The target is ecotin from the Brucella/Ochrobactrum group.

Target sequence: MNMKVRHFLQMALVAASFGIPYGASAQDKTESEKNLAAFPAAPAGSYRYVIHLPPLEKEQDAKVEIIAGRNTTVDCNISWFGGSLTPSTIEGWGFDYFTLTASDRMSGTLMACPPDSKRTAFVPVRGENFMLRYNSRLPIVIYAKDGLEIRYRIWRPSDETHNAQRG

Starting binder sequence: GIILSPPQMDEDGNIYVTLEDGEIIYVFPGEDNSRTKRSRLPDRETGELVEWELTPEFDEDDNLILLIAIPVD

Predicted structure:
């Protein structure tokens, strides 16, 4: 069962329950969920990742950090993949989607390591454009080749600002 | 990942790396061991000779600490 499948027959037979599970109609969808329909399916060999953001009071002040990487074998060296999150615009819609690229070879330091230091770790992609504007009305849609993981973190400013001093 | 272990510097300032099979490859000549240089080294996992941007780091006494290796694609 690839999701909590409320069986098609359950829909017909359990109408006596409070709130039939079909309450997730098109009218219940967020604007972000509705706007996903404009985005194409992933091309072969890639996956489409989708982030729907909750509404915030001051969204213009928030940012979304995209954290991309691969689980791979590392040692005591510092390691990363070079890459980028490249925006493109869907023709006819004005919505942006993103393509994640990452080098197939790790960058890092070249240090001697203890013989038993190897482990599997999440190795990040470093590059440009991983800090995105917060907009709960649009999905963040990222296309990435198999083997890449996409995570995200929401950034919010402190409430106060402070004066700089002349030096 | 890439492990070219360990980088060493000789008395003339030449920097070399030793591969897993014991092969020694010189990557910086002593007269020009500046900040970043492109050199070809075997990929540790595939053995394929590929180009890397190598950046040495030195301590305050000019001893070599490490190399940073970034593949040139």
């Amino acid at each position: 069962m690839n999701m909590k499948v409320r069986h098609f027959l359950q829909m017909a037979l359990v109408a006596a329950s409070f709130g039939i599970p079909y309450g997730a109609s098109a009218q219940d969808k967020t604007e972000s969920e509705k706007n996903l329909a404009a985005f194409p399916a992933a091309p072969a060999g890639s996956y489409r990742y989708v982030i729907h953001l909750p509404p915030l009071e001051k969204e213009q002040d928030a940012k979304v950090e995209i954290i991309a990487g691969r689980n791979t074998t590392v040692d005591c060296n510092i390691s990363w993949f070079g890459g980028s999150l490249t925006p493109s615009t869907i023709e006819g819609w004005g919505f942006d989607y993103f393509t994640l690229t990452a080098s197939d070879r790790m960058s890092g330091t070249l240090m001697a390591c203890p013989p038993d230091s190897k482990r599997t770790a999440f190795v990040p992609v470093r590059g440009e454009n991983f800090m995105l504007r917060y907009n709960s009305r649009l999905p963040i849609v990222i296309y990435a080749k198999d083997g890449l993981e996409i995570r995200y973190r929401i950034w919010r400013p402190s409430d106060e600002t402070h004066n700089a001093q002349r030096g | 990942g890439i492990i070219l272990s360990p980088p060493q510097m000789d008395e003339d300032g030449n920097i070399y790396v030793t591969l897993e099979d014991g092969e020694i490859i010189y990557v910086f000549p002593g007269e020009d061991n500046s900040r970043t240089k492109r050199s070809r080294l075997p990929d540790r996992e595939t053995g394929e000779l590929v180009e890397w941007e190598l950046t040495p780091e030195f301590d305050e006494d000019d001893n070599l600490i490490l190399l940073i290796a970034i593949p040139v694609d």

All structures and binding effects described here come from computation rather than measurement.

## Round 1: G1L

The starting binder serves as the first reference. Its G1, a loop residue with no steady target contact, becomes leucine. Predicted affinity is essentially unchanged, and the substitution is not kept. L1 also finds no lasting partner, although binder I3 now rests against target L110.

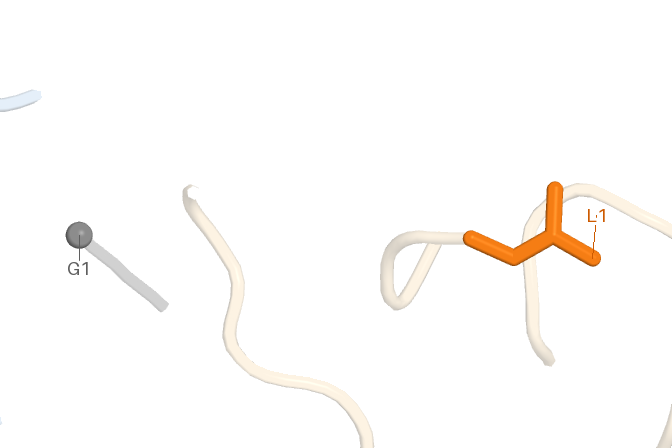
G1L, with the old residue in gray and the new in orange; target residues, otherwise blue, are too distant to be drawn. Dashes in these pictures mark polar contacts in a single prediction; only those that persist from model to model count as bonds in the text.

## Round 2: I68M

I68M alters strand 6 of the binder, where the isoleucine only grazes target W80, G108 and T109. The substitution is expected to leave affinity about the same, so the reference stands. Methionine settles more fully against these residues, while binder L66 loses its contact with target M111. The gain and the loss may offset each other.

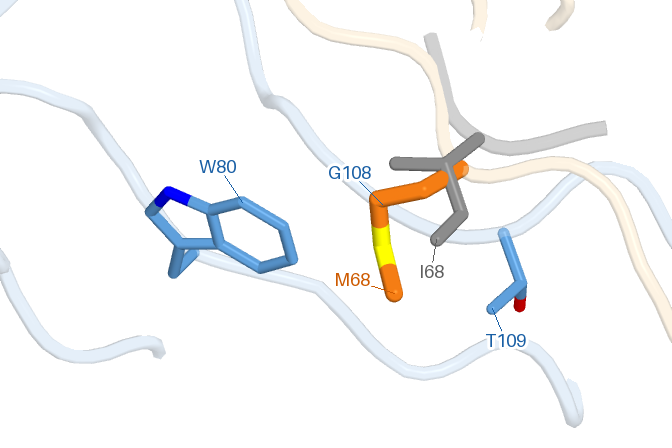
I68M beside target W80, G108 and T109.

## Round 3: L67E

Binder L67, on strand 6, shares a backbone hydrogen bond with target L110 and also packs against it. L67E is predicted to weaken binding and is discarded. The variant cannot be placed on the target with confidence. Glutamate retains the backbone groups needed for the hydrogen bond, so the likely difficulty is a charged side chain next to a nonpolar one.

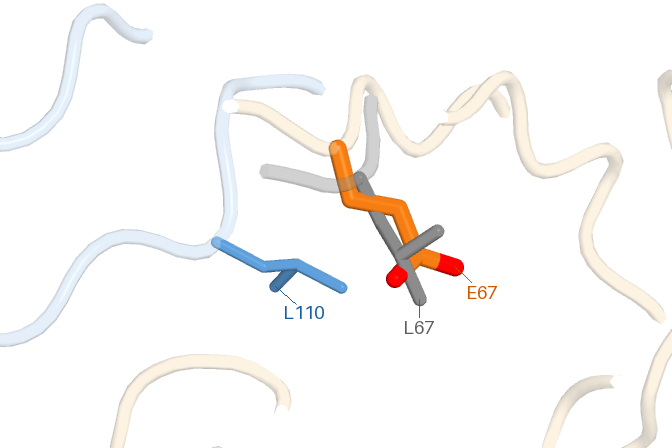
L67E next to target L110.

## Round 4: D73Q

D73Q neutralizes the side chain of the binder's last residue, which makes no steady contact with the target. Predicted affinity holds level, and aspartate stays. Q73 is likewise unengaged. Elsewhere binder I3 meets target L110 and binder I68 meets target W80, without evident benefit.

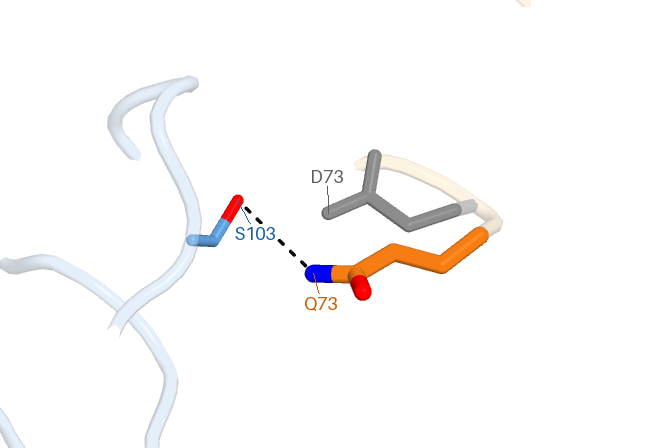
D73Q near target S103.

## Round 5: A69N

Asparagine replaces binder A69, a strand 6 residue that hydrogen-bonds to target G108, backbone to backbone, and touches target L110. Predicted affinity decreases, and the reference is retained. No reliable bound arrangement emerges. A polar amide beside L110 would probably give up hydrogen bonds to water without finding replacements.

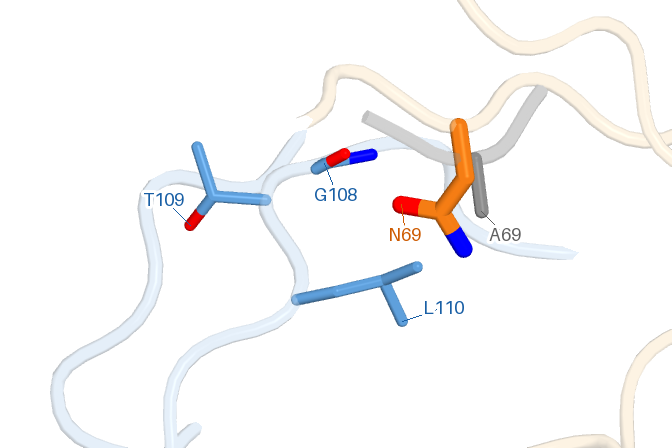
A69N with target G108, T109 and L110.

## Round 6: I70F

On strand 6, binder I70 lies against target W80 and S107. I70F is expected to reduce affinity and is set aside. The modelled complex is too uncertain to assign new contacts. Although phenylalanine can stack with tryptophan, its broad, rigid ring may not fit the space that a branched isoleucine occupies.

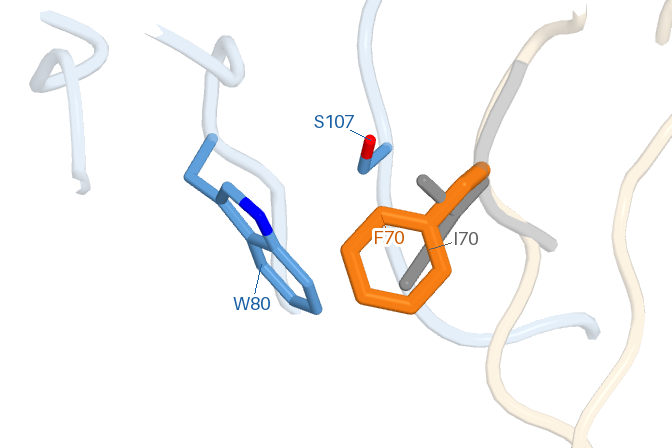
I70F alongside target W80 and S107.

## Round 7: G1F, I3Q, W52I and P71W

This round combines G1F, I3Q, W52I and P71W. In the reference, loop residues G1 and I3 have no steady partners, W52 on strand 5 brushes target M106, and P71 on strand 6 sits against target R105 and S107. The combination is predicted to weaken binding, and none of it is kept. Its position on the target is unresolved. Tryptophan may crowd the site of the compact proline, but no single substitution can be blamed.

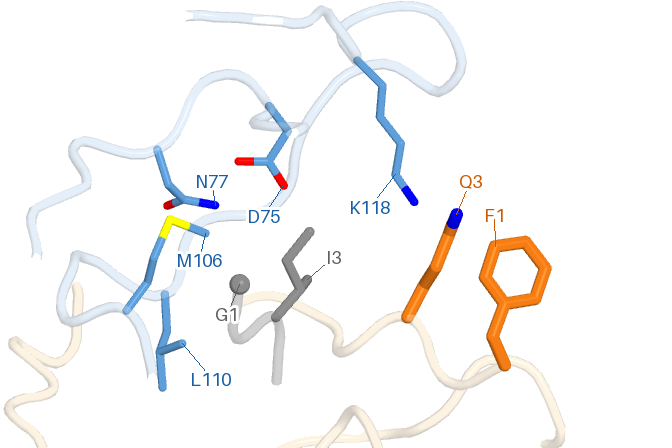
G1F and I3Q, overlaid on the reference complex, with target D75, N77, M106, L110 and K118.

## Round 8: I2E

I2E puts a charge in the binder's N-terminal loop, where the isoleucine has no regular target partner. There is little change in predicted affinity, and the reference remains. E2 stays free, but contacts shift elsewhere. Binder I68 and P71 gain packing with target W80 and M106, respectively, and the backbone of binder V72 hydrogen-bonds to target R105. Binder D43 and E48 lose their salt bridges to R105, and binder L66 parts from target M111. The two sets of interactions appear roughly equivalent.

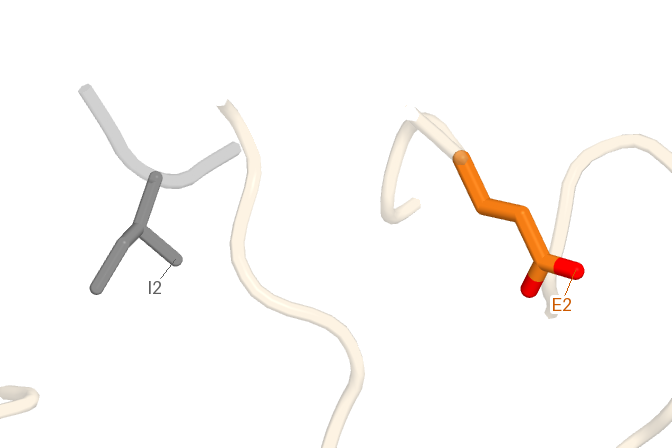
I2E, with no target residue near enough to show.

## Round 9: L4F, E48M, L66K and L67F

L4F, E48M, L66K and L67F are made together. Binder L4 is a loop residue without a steady contact, and E48 on strand 5 forms a salt bridge with target R105. On strand 6, L66 lies against target T109 and M111, and L67 pairs with target L110. Predicted affinity decreases, so the set is dropped. No dependable structure of the complex results. Removing a charge pair and placing lysine beside a methionine are both plausible costs, though this round cannot separate them from the other changes.

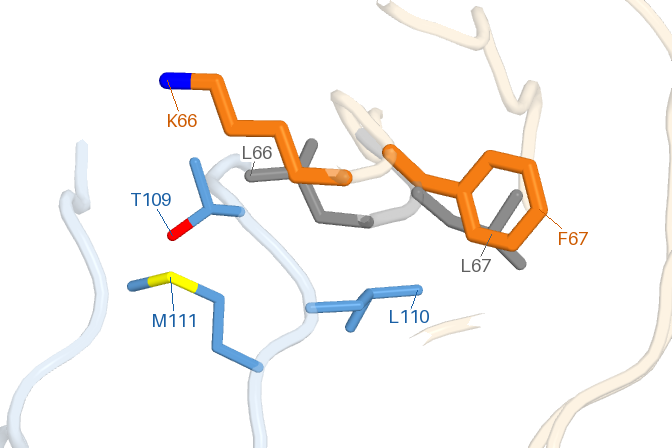
L67F and L66K with target T109, L110 and M111.

## Round 10: I3D

Aspartate takes the place of binder I3, a loop residue with no persistent target contact in the reference. Binding is predicted to be about as strong as before, and the substitution is not adopted. D3 makes no steady contact either, while binder I68 moves against target W80. The first few binder positions seem tolerant of single changes, probably because they contribute little to this interface.

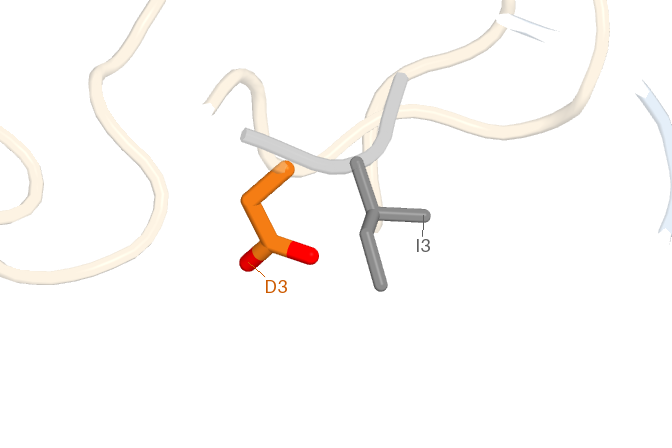
I3D, with no target residue within drawing distance.

## Round 11: E48M

E48M now appears alone, removing the strand 5 carboxylate that pairs with target R105. It is expected to reduce affinity, and glutamate is retained. The variant has no well-defined placement, so this substitution could account for the result of round 9, without clearing its companions. Lost attraction to R105 is a possible cause, but the salt bridge disappears in round 8 at no net cost, so that contact alone does not explain the result.

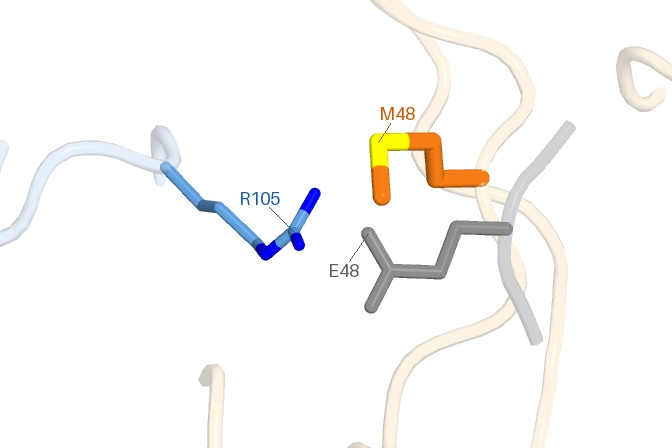
E48M, overlaid on the reference complex, with target R105.

## Round 12: P6A

Binder P6 sits in a loop and touches target A112. P6A is predicted to strengthen binding, and this variant becomes the reference. Alanine touches the same target residue, so the contacts offer no explanation. One possibility is that removing the proline ring lets the loop adopt a more comfortable backbone conformation.

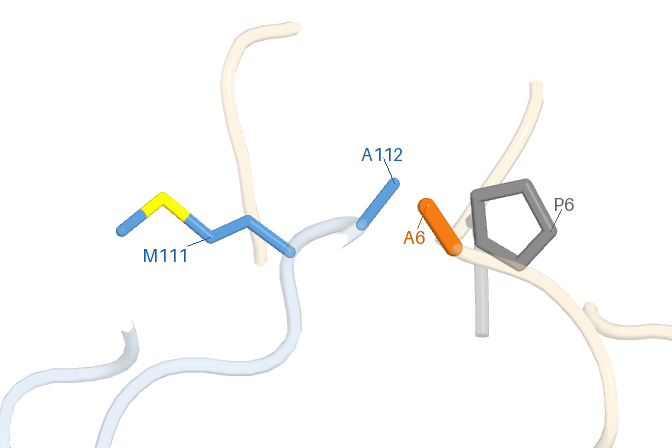
P6A near target M111 and A112.

## Round 13: A69L

A69L enlarges the strand 6 residue that bonds to the backbone of target G108 and contacts target L110. Predicted affinity increases greatly, and the substitution joins P6A in the reference. L69 keeps both interactions, while binder I70 loses contact with target S107. Leucine probably buries more of L110 than a methyl group can. Asparagine is of similar size yet has the opposite predicted effect, which points to nonpolar character as the useful property.

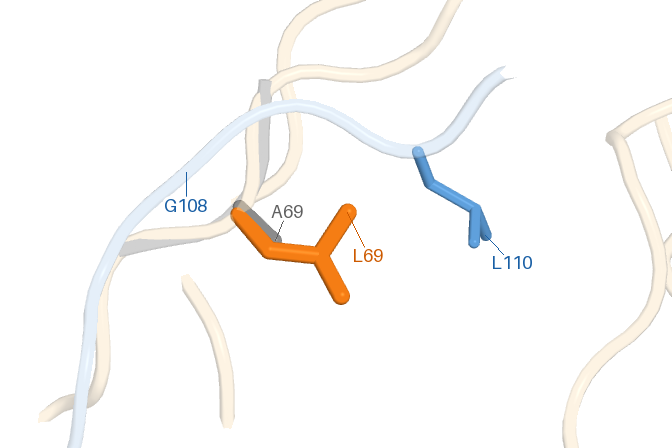
A69L with target G108 and L110.

## Round 14: L69Y

Tyrosine replaces the new binder L69, whose partners are target G108 and L110. The change is expected to reduce affinity, so leucine stays. Y69 preserves the backbone hydrogen bond and the L110 contact, and also reaches target S107. An added contact need not mean a better fit: the flat ring and polar hydroxyl may suit this site less well than an aliphatic chain.

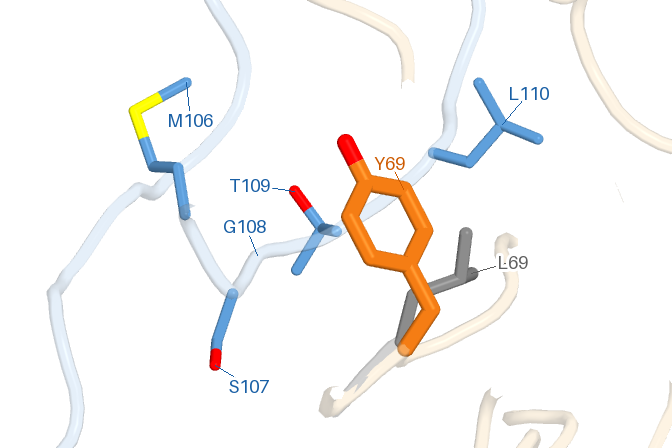
L69Y beside the target segment from M106 to L110.

## Round 15: E45Q

Binder E45, in a loop, makes only glancing contact with target T73 and M106. E45Q has no appreciable effect on predicted affinity, and the reference is unchanged. Glutamine lies more closely against M106, perhaps because a neutral side chain is easier to hold beside methionine, but this brings no clear advantage alone.

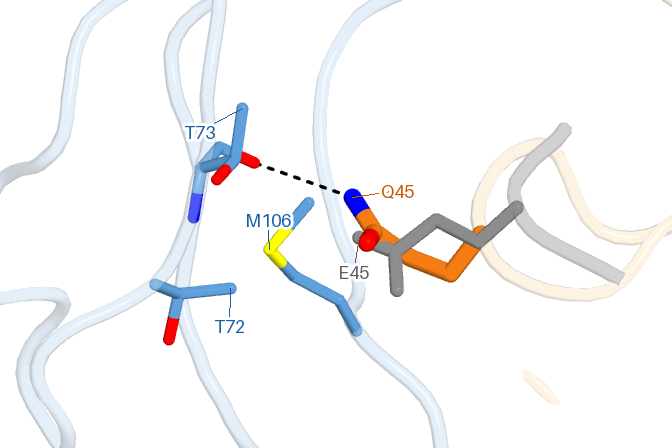
E45Q with target T72, T73 and M106.

## Round 16: R35K, E45Q, V50A and L69M

E45Q returns together with R35K, V50A and L69M. Among the binder's loop residues, R35 has no steady partner and E45 skims target T73 and M106. V50 on strand 5 rests against target R105, and L69 engages target G108 and L110. The set is expected to enhance affinity, and all four substitutions enter the reference.

K35 remains unengaged, Q45 lies against target M106, and A50 and M69 keep their predecessors' contacts. Flexible methionine may mould itself to target L110, or alanine may give target R105 more room. Only E45Q has been tried alone, with a neutral result, so the gain cannot be assigned to any one change.

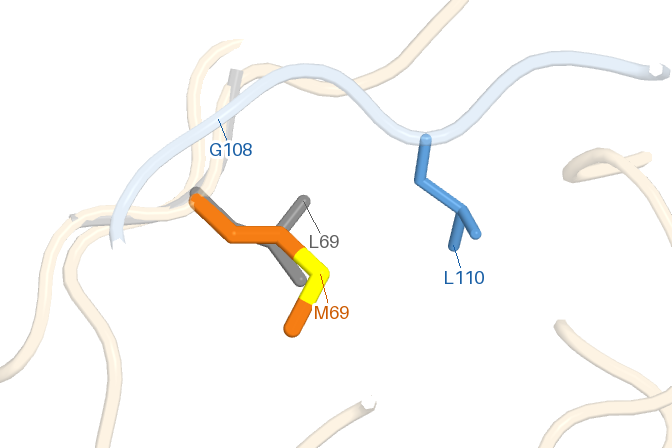
L69M next to target G108 and L110.

## Round 17: W52Y, L66V, L67D and P71R

W52Y, L66V, L67D and P71R all fall on binder strands 5 and 6. In the reference, W52 contacts target R105, L66 meets target T109 and M111, L67 pairs with target L110, and P71 touches target R105 and S107. Predicted affinity decreases sharply, and the reference stands. The variant yields no trustworthy binding geometry. Aspartate beside L110 recalls L67E, and arginine at 71 may repel R105, although the individual effects are not isolated.

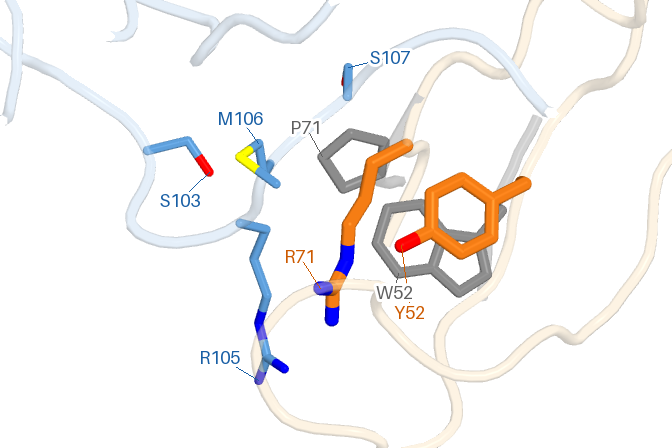
P71R and W52Y with target S103, R105, M106 and S107.

## The final design

The best design is the reference from round 16, which carries P6A, R35K, E45Q, V50A and A69M relative to the start. It is predicted to bind far more strongly than the starting binder, and its interface is modelled with confidence.

Final binder sequence: GIILSAPQMDEDGNIYVTLEDGEIIYVFPGEDNSKTKRSRLPDRQTGELAEWELTPEFDEDDNLILLIMIPVD

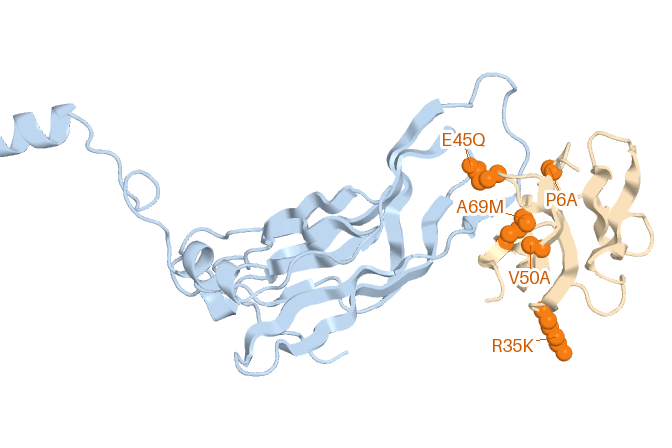
The final complex, with the target in pale blue, the binder in pale orange and the side chains that differ from the start as orange spheres.

The predictions favor a binder that lays a strand alongside the target's, with binder positions 67 and 69 forming backbone hydrogen bonds to target L110 and G108. Target L110 is the nonpolar centre, surrounded by binder I3, P7, L67 and M69, and by R44, which also hydrogen-bonds to the backbone of target T109. Position 69 offers the clearest gain and favors leucine, or methionine in the combination tested. On either side, aliphatic binder residues cover the target: L66 over T109 and M111, and I70 over W80. Alanine is preferred to proline at binder position 6, beside target M111 and A112.

Target R105 forms another centre, held by a salt bridge from binder D43 and by packing from A50, W52 and P71, while binder Q45 covers neighbouring M106. Glutamate is favored over methionine at binder position 48, even though its salt bridge is absent from the final interface. The predictions argue against an acidic residue at 67, asparagine or tyrosine at 69, and phenylalanine at 70, and they show little to gain from single substitutions at the binder's ends.